The surface that this nanobody covers runs from a helix near the target's amino terminus, across the exposed face of a β-sheet, to a lysine-bearing turn beyond it. Aromatic and aliphatic side chains lie near the middle, with charged and polar groups around the rim. The target is the protein component of ribonuclease P from Clostridia, possibly a single domain of it.

Target sequence: MKNALKREKDFNYVFNKGKRVGCRTLTMVYAKSNELKVGFCVSKKHGKAVKRNYVKRVLRSAFHEYSKTLGDYYIAFIPKIRDTYCLKEISKDMQYLFSKENLFK

Starting nanobody: QVQLVESGGGLVQPGGSLRLSCAASGFDFDFINMYWVRQAPGKGPEWLSHMSGFFGFTKYTDSVKGRFTISRDNAKNTLYLQMNSLKPDDTAVYYCVARLAGQTGIKYWGQGTQVTVSS

In silico complex, binder last:
């Protein structure tokens, strides 16, 4: 995935310096940066490997809708624990969080 | 609400071992940086060890390096400190600390557990 958070130092920056905001399906942690990068924090509590990969795909698909309209931030998403993860619902929640925190250009 | 509850302290002879536990609730434990801090009588707090939330990297202060081991069990939302080769100088109240994101780096502390190393 292009624009992925990968390095531990970048995750540490976001989690140590960033702002945490939650909604029904997601927690978002974000910090101002010189580029846009995103990470999807999915753990064994979200399910087995197949389900975790599916959840990551839903999150990536939803985020891609907004990637060109966002400013320069490092962003980490932590999905809430749920039985099902719907693209439409996740996308609406992402838009809400980006709007609420004024992350759009 | 964030809660951190330490346990496993007690009286132990020099050279002995203890394992401290910190039961956590009220936050996304798996992804949060966690710390062990101790405070001996008449001294300021000493930040002993931390474990990063996402990648699990560990760091130790020189005074405990090689003797203490930080670990976590995400399934149980529990942080541990294995303390070996204990010395009288290790006598202190031991605190579990969580660092959640915020403008100033908000830290949450447990109530502490007493460790006493004495003959």
């Amino acid at each position: 995935m292009k624009n992925a958070l990968k390095r531990e130092k970048d995750f540490n920056y976001v989690f140590n310096k960033g702002k945490r905001v939650g909604c029904r399906t997601l927690t978002m942690v974000y910090a101002k940066s010189n580029e846009l990068k995103v990470g999807f924090c999915v753990s064994k509590k979200h399910g087995k490997a197949v389900k975790r990969n599916y959840v990551k795909r839903v999150l990536r698909s939803a985020f891609h809708e907004y990637s060109k309209t966002l400013g320069d931030y490092y962003i980490a998403f932590i999905p809430k624990i749920r039985d099902t993860y719907c693209l439409k619902e996740i996308s609406k929640d992402m838009q809400y969080l980006f709007s609420k925190e004024n992350l759009f250009k | 609400q964030v809660q951190l509850v330490e346990s496993g302290g007690g009286l132990v002879q020099p050279g002995g071992s203890l394992r401290l536990s910190c039961a956590a609730s009220g936050f996304d434990f798996d992804f949060i940086n966690m710390y062990w801090v101790r405070q001996a009588p008449g001294k300021g707090p000493e930040w002993l060890s931390h474990m990063s939330g996402f990648f699990g990297f560990t760091k130790y202060t020189d005074s405990v390096k090689g003797r203490f081991t930080i670990s976590r069990d995400n399934a149980k939302n529990t942080l541990y400190l294995q303390m070996n080769s204990l010395k009288p100088d290790d006598t202190a109240v031991y605190y579990c600390v969580a660092r959640l994101a915020g403008q100033t780096g908000i830290k949450y502390w447990g109530q502490g557990t007493q460790v006493t190393v004495s003959s």

All structures and outcomes here come from model predictions, and none from experiment. Numbering is sequential along each chain and follows no antibody scheme. Each candidate is compared with the parent sequence, the best design up to that point, and edits always refer to the binder.

The first candidate is D30S/G102P. In CDR1, Asp30 hydrogen-bonds to the target's Ser43 and forms a salt bridge with its Lys45, while Gly102 in CDR3 makes a backbone hydrogen bond with target Gly18. If both edits are engineered into the binder, the target is predicted to find it a far looser partner, and no reliable pose emerges. Serine gives up the charge and proline lacks an amide hydrogen, so either could be responsible.

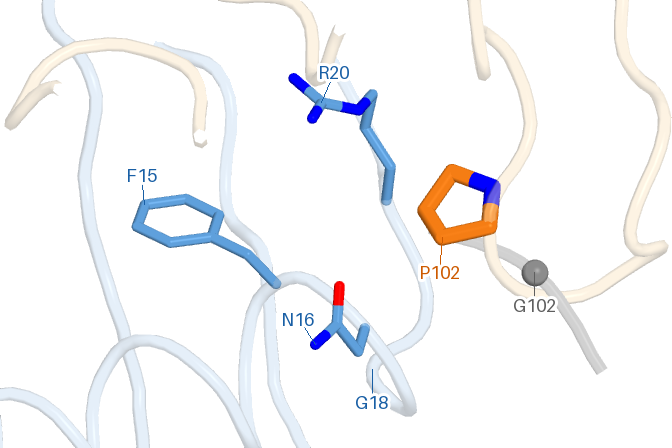
The G102P site near target Phe15, Asn16, Gly18 and Arg20, with the old side chain gray, the new one orange and target residues blue. These views use one predicted model apiece and draw its polar contacts as dashes; some don't hold up in repeat predictions, and the text doesn't count them.

F54M/A101V alters two hydrophobic contacts: Phe54 in CDR2 rests on the target's Phe11 and Cys41, and Ala101 in CDR3 on its Phe15. The pair pushes predicted binding sharply downward. The model cannot place this binder with confidence, so no contacts explain the loss, and neither edit can be blamed individually.

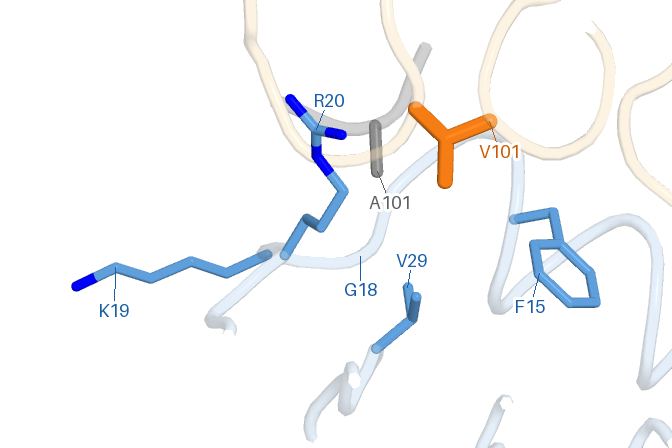
A101V among target Phe15, Gly18, Lys19, Arg20 and Val29.

N33L changes a CDR1 asparagine that hydrogen-bonds to target Asn16. Computationally, the binder carrying it compares unfavorably with the parent sequence, and its pose is uncertain. Leucine is similar in size but cannot hydrogen-bond through its side chain, which probably suits this polar stretch of helix poorly.

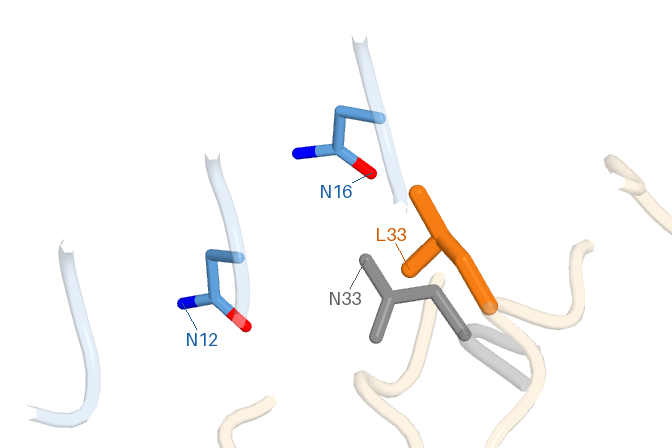
N33L beside target Asn12 and Asn16.

D28F replaces a CDR1 aspartate that pairs with the target's Arg20 and leans on its Ile78. For this variant, we would expect binding on par with the parent sequence. The ring packs against target Lys45, His46, Ile78 and Ile81, but the salt bridge is gone and the binder's Phe31 loses touch with Ile78. Gains and losses may cancel, and the edit is not kept.

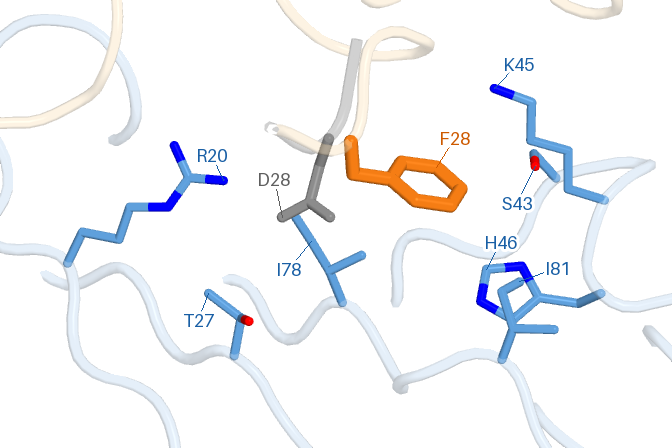
D28F with target Arg20, Lys45, His46, Ile78 and Ile81.

A101V/Q103E/T104P lies entirely in CDR3, where Ala101 touches target Phe15 and neither Gln103 nor Thr104 has a steady partner. By prediction, it is likely a wash. Val101 reaches the target's Val29 as well as Phe15, Pro104 grazes its Asn16, and Glu103 stays unengaged. The pose also shifts: the binder's Asp28 trades Arg20 for Lys45, and its Asp30 loses the bond to Ser43. That rearrangement may offset the added packing, and the starting design remains the parent.

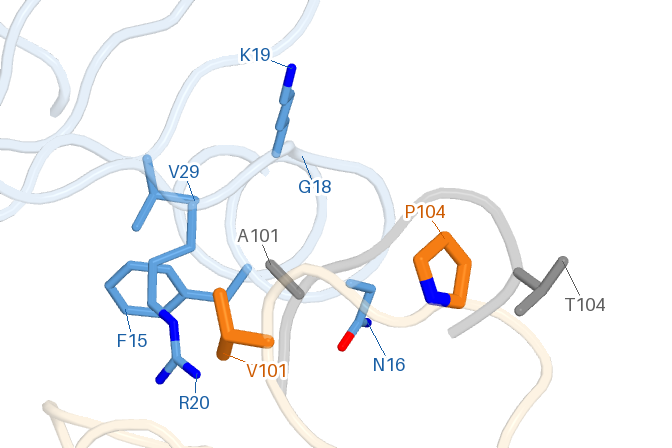
A101V and T104P near target Phe15, Asn16, Arg20 and Val29.

F57T/A101V/T104P combines the same edits at Ala101 and Thr104 with a change to Phe57, a CDR2 ring lying against target Glu8. Modeling suggests that the binder gains affinity, and this candidate becomes the parent sequence. Thr57 hydrogen-bonds to Glu8, although the binder's Ser52 stops doing so. Val101 keeps target Phe15 and adds a backbone bond to Arg20, while Pro104 brushes the target from Asn16 to Gly18. A hydroxyl plausibly suits a carboxylate better than a ring does, but the credit belongs to the three edits together.

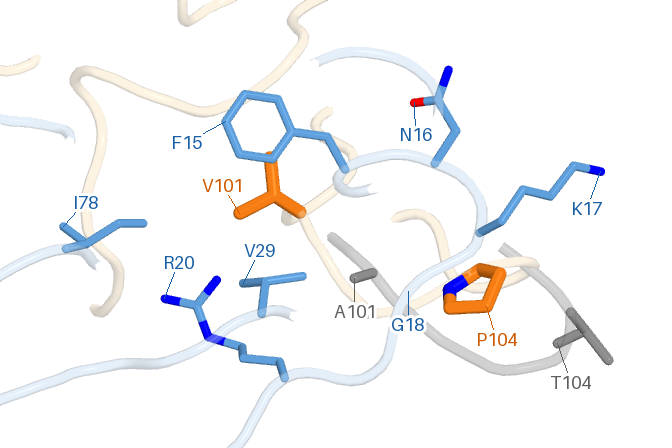
A101V and T104P near target Phe15, Asn16, Lys17, Gly18 and Arg20, with the old binder laid onto the new pose.

D28F returns in this new setting, where Asp28 still forms its salt bridge with target Arg20. With the edit engineered in, the target is predicted to find the binder a tighter partner, and Phe28 is carried forward. The ring again covers the target's Lys45, His46, Ile78 and Ile81, and this time the binder's Phe31 retains Ile78. Binder Ser52 recovers its bond to Glu8, and Val101 gains Val29 while losing its backbone bond to Arg20. The value of the ring apparently depends on how the rest of the binder sits.

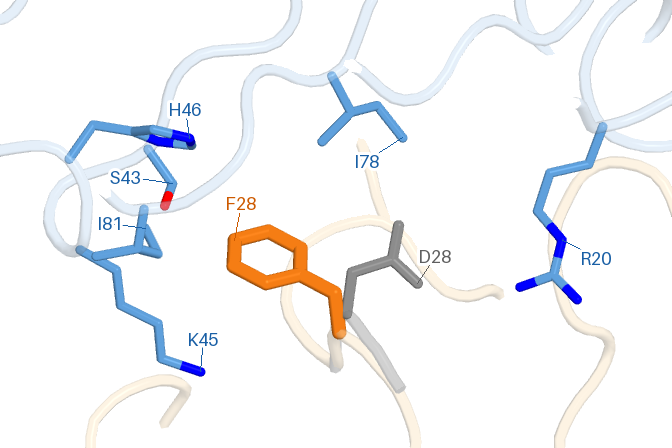
D28F among target Arg20, Lys45, His46, Ile78 and Ile81.

F31Y adds a hydroxyl to the CDR1 ring that lies on the target's Cys41, Val42, Ser43 and Ile78. This small addition drives predicted binding steeply downward and leaves no dependable pose. The site may lack either room or a hydrogen-bonding partner for the extra oxygen.

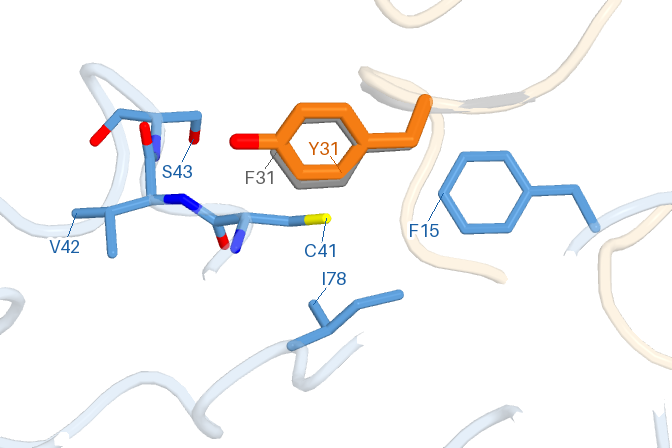
F31Y against target Phe15, Cys41, Val42, Ser43 and Ile78.

F31N puts a small amide in place of the same ring, over the same four target residues. Computationally, this binder compares very unfavorably with the parent sequence, again without a settled pose. Asparagine would leave much of a largely nonpolar patch uncovered, so the site appears sensitive to both shape and polarity.

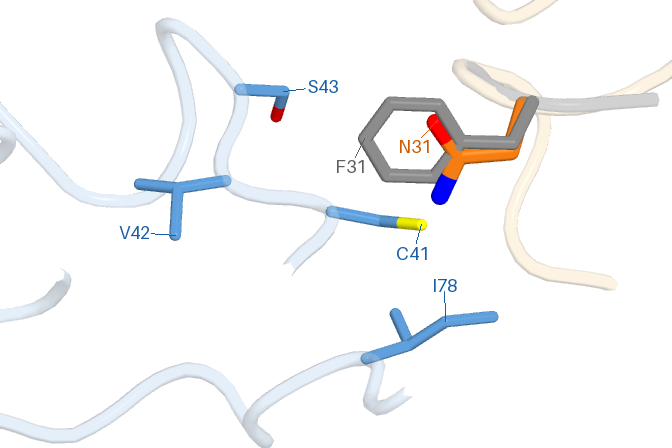
F31N with target Cys41, Val42, Ser43 and Ile78.

F54R/V101I/G102D changes three anchored residues. Phe54 sits on target Phe11 and Cys41, Val101 on Phe15 and Val29, and Gly102 now bonds to the backbone of Phe15. We would expect binding far weaker than the parent's. Ile101 actually touches more of the target, but Arg54 loses Cys41, and Asp102 forfeits the backbone bond and only skims target Arg20. A charge in a hydrophobic site and the loss of glycine are both plausible causes.

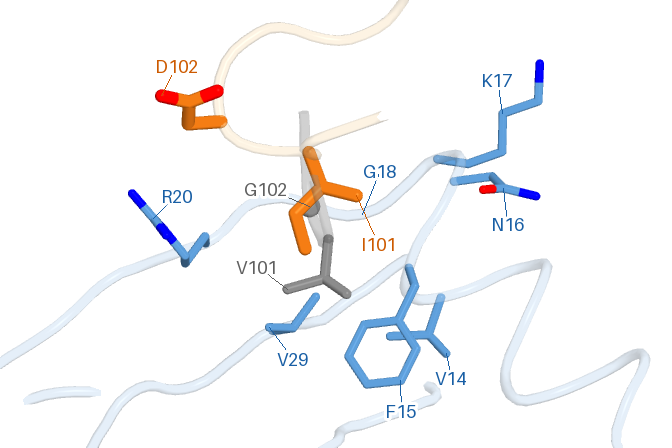
V101I and G102D near target Phe15, Asn16, Gly18, Arg20 and Val29, with the old binder laid onto the new pose.

F31I/G102R edits the ring on target Cys41 to Ser43 and Ile78, together with the glycine bonded to target Phe15. The prediction makes it a likely major setback, with no trustworthy pose. Isoleucine is hydrophobic but branched instead of flat, and arginine adds bulk where the backbones meet. Their effects cannot be separated.

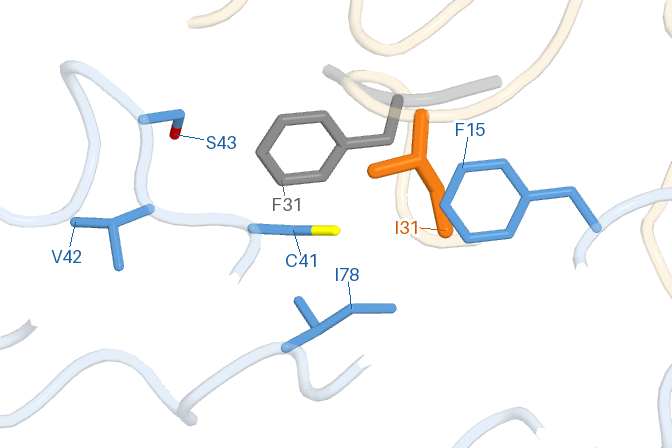
F31I beside target Phe15, Cys41, Val42, Ser43 and Ile78.

Q103E/K107L concerns two CDR3 residues with little involvement: Gln103 only grazes target Gly18 and Arg20, and Lys107 has no lasting contact. Modeling suggests a gain in affinity, and both edits enter the parent sequence. Glu103 packs against Arg20 and forms a salt bridge with it, the binder's Val101 regains its backbone bond to that arginine, and Leu107 stays clear of the target. Glu103 found no partner earlier, when Asp28 was present, but Arg20 has since lost that carboxylate. The new bridge is an attractive explanation, though removing a positive charge near a basic target may also help.

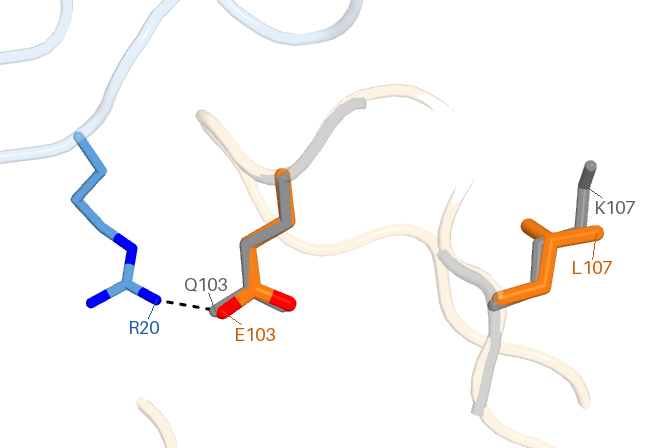
Q103E and K107L, shown with target Arg20.

F54M now comes alone, replacing the ring on target Phe11 and Cys41. With it engineered in, the target should find the binder a tighter partner, according to the model, and the edit is kept. Met54 holds both contacts and adds target Phe15, perhaps because a flexible chain fits between the aromatic rings. The same edit fared very poorly alongside A101V in the starting design, so any advantage seems to depend on the edits made since.

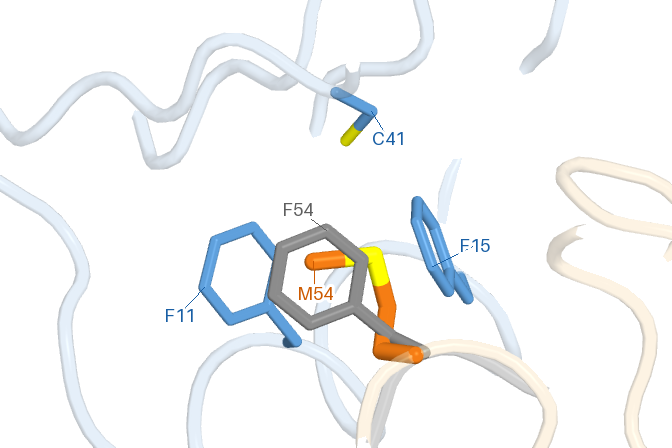
F54M among target Phe11, Phe15 and Cys41.

P104H exchanges a CDR3 proline that packs against target Lys17. It pushes predicted binding strongly downward. His104 makes only glancing contact with the target's Asn16 and Lys17. Besides providing packing, proline may hold the loop in the shape its neighbors now require.

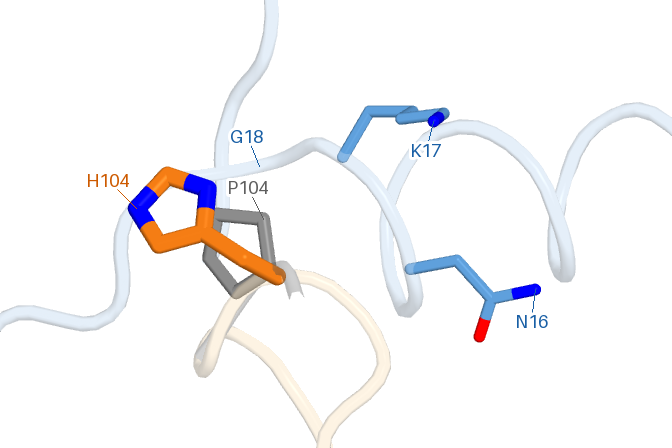
P104H near target Asn16, Lys17 and Gly18.

D30L removes the carboxylate that engages the target's Ser43 and Lys45. Computationally, the resulting binder compares very poorly with the parent sequence and has no credible pose. Leucine can supply neither the hydrogen bond nor the salt bridge. Together with the earlier serine candidate, this suggests that the acidic group itself matters.

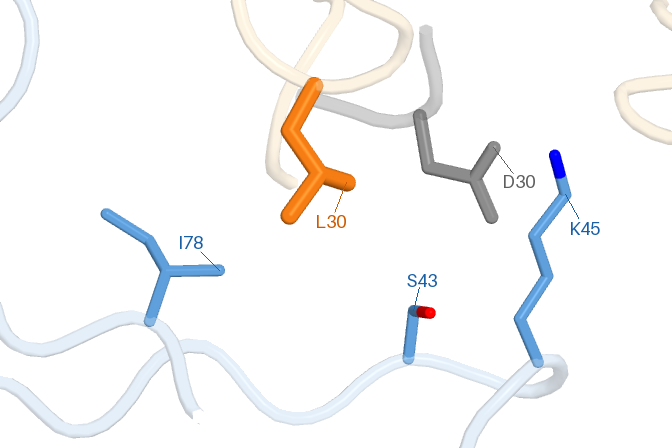
D30L with target Ser43, Lys45 and Ile78.

F28D restores the original aspartate in place of the ring on target Lys45, His46, Ile78 and Ile81. For this variant, we would expect much weaker binding. Asp28 reclaims target Arg20, the binder's Glu103 loses it, and binder Phe55 comes away from target Arg7. The two acids appear to compete for one arginine, so the ring's packing is surrendered with no net gain in salt bridges.

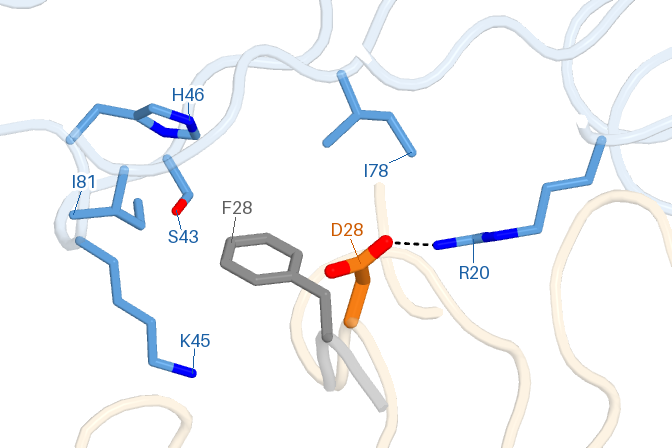
F28D among target Arg20, Lys45, His46, Ile78 and Ile81.

L100Q changes a CDR3 leucine that lightly brushes target Phe15 and Arg20. It is likely a wash in predicted affinity, and the parent sequence stands. Gln100 is equally peripheral, which may explain the tolerance. The binder's Phe28 meanwhile moves from target Lys45, His46 and Ile81 toward Arg20 and Thr27, suggesting that the ring has more than one acceptable seat.

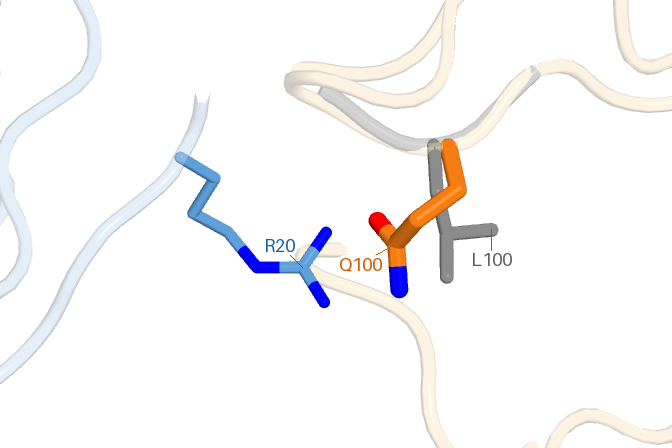
L100Q beside target Arg20.

G102A adds a methyl group to the glycine whose backbone now bonds to both Phe15 and Arg20 of the target. Modeling suggests a large loss of affinity. Ala102 only skims target Gly18, both bonds disappear, and the neighboring Val101 and Glu103 lose their hold on Arg20. Even the smallest side chain seems to prevent the close approach, consistent with the poor showing of every candidate that replaced this glycine.

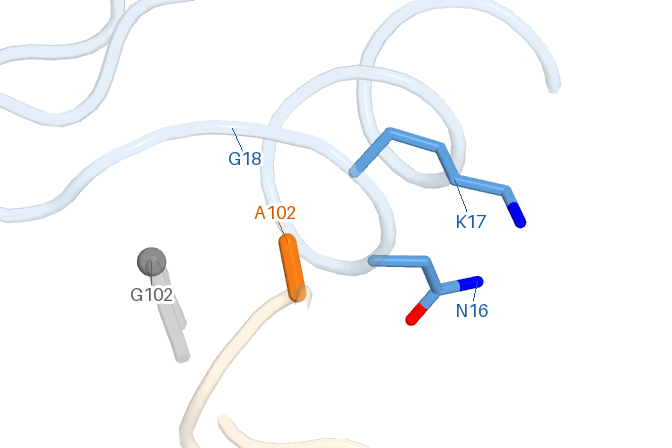
G102A near target Asn16, Lys17 and Gly18, with the old binder laid onto the new pose.

F28Q/E103M alters the ring on target Lys45, His46, Ile78 and Ile81 along with the glutamate paired to target Arg20. If both edits are made, the target is predicted to find the binder a much looser partner. Gln28 just reaches the target's Ile78 and Pro79, and Met103 just reaches its Phe15 and Gly18. Packing and a salt bridge vanish together, so the share of each is unknown.

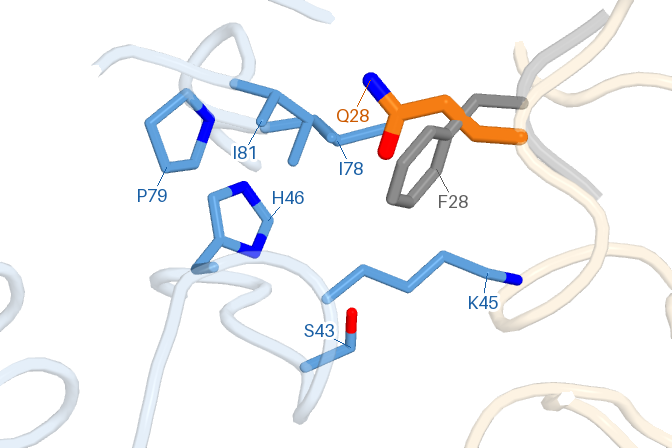
F28Q near target Lys45, His46, Ile78, Pro79 and Ile81.

The best design overall carries D28F/F54M/F57T/A101V/Q103E/T104P/K107L. It is predicted to bind far better than the starting nanobody, and its interface is modeled with confidence.

Final sequence: QVQLVESGGGLVQPGGSLRLSCAASGFFFDFINMYWVRQAPGKGPEWLSHMSGMFGTTKYTDSVKGRFTISRDNAKNTLYLQMNSLKPDDTAVYYCVARLVGEPGILYWGQGTQVTVSS

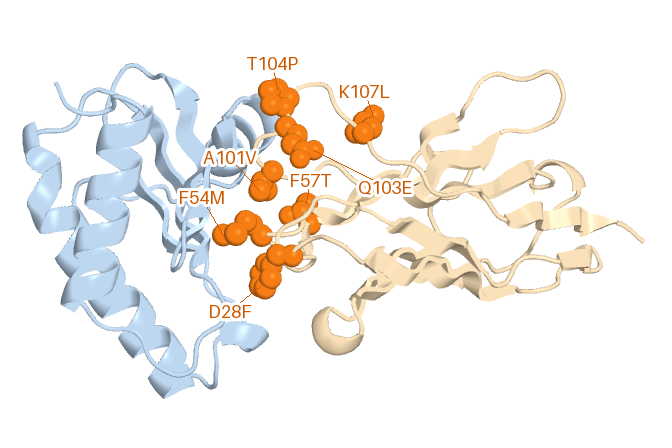
The whole final complex, with the target pale blue, the binder pale orange and side chains that differ from the start as orange spheres.

The predictions favor a binder that covers this target's hydrophobic center with closely fitted side chains. That means phenylalanine at 31 over target Cys41 to Ser43 and Ile78, methionine at 54 against Phe11, Phe15 and Cys41, valine at 101 on Phe15 and Val29, and phenylalanine at 28 beside Ile78 and Ile81. At the rim they favor complementary polar groups: the binder's Asp30 for Ser43 and Lys45, Glu103 for Arg20, Asn33 for the helix asparagines, and Ser52 and Thr57 for Glu8. In CDR3, Gly102 allows backbone pairing and Pro104 packs on target Lys17, whereas position 100 tolerates glutamine.

They disfavor any side chain tried at 102, polar replacements at 31, nonpolar ones at 30 or 33, histidine at 104, and a second acid competing for Arg20. Thr57, Val101 and Glu103 were adopted only in combination with other edits, while Phe28 and Met54 helped only once other changes were in place, so these preferences are best applied as a set.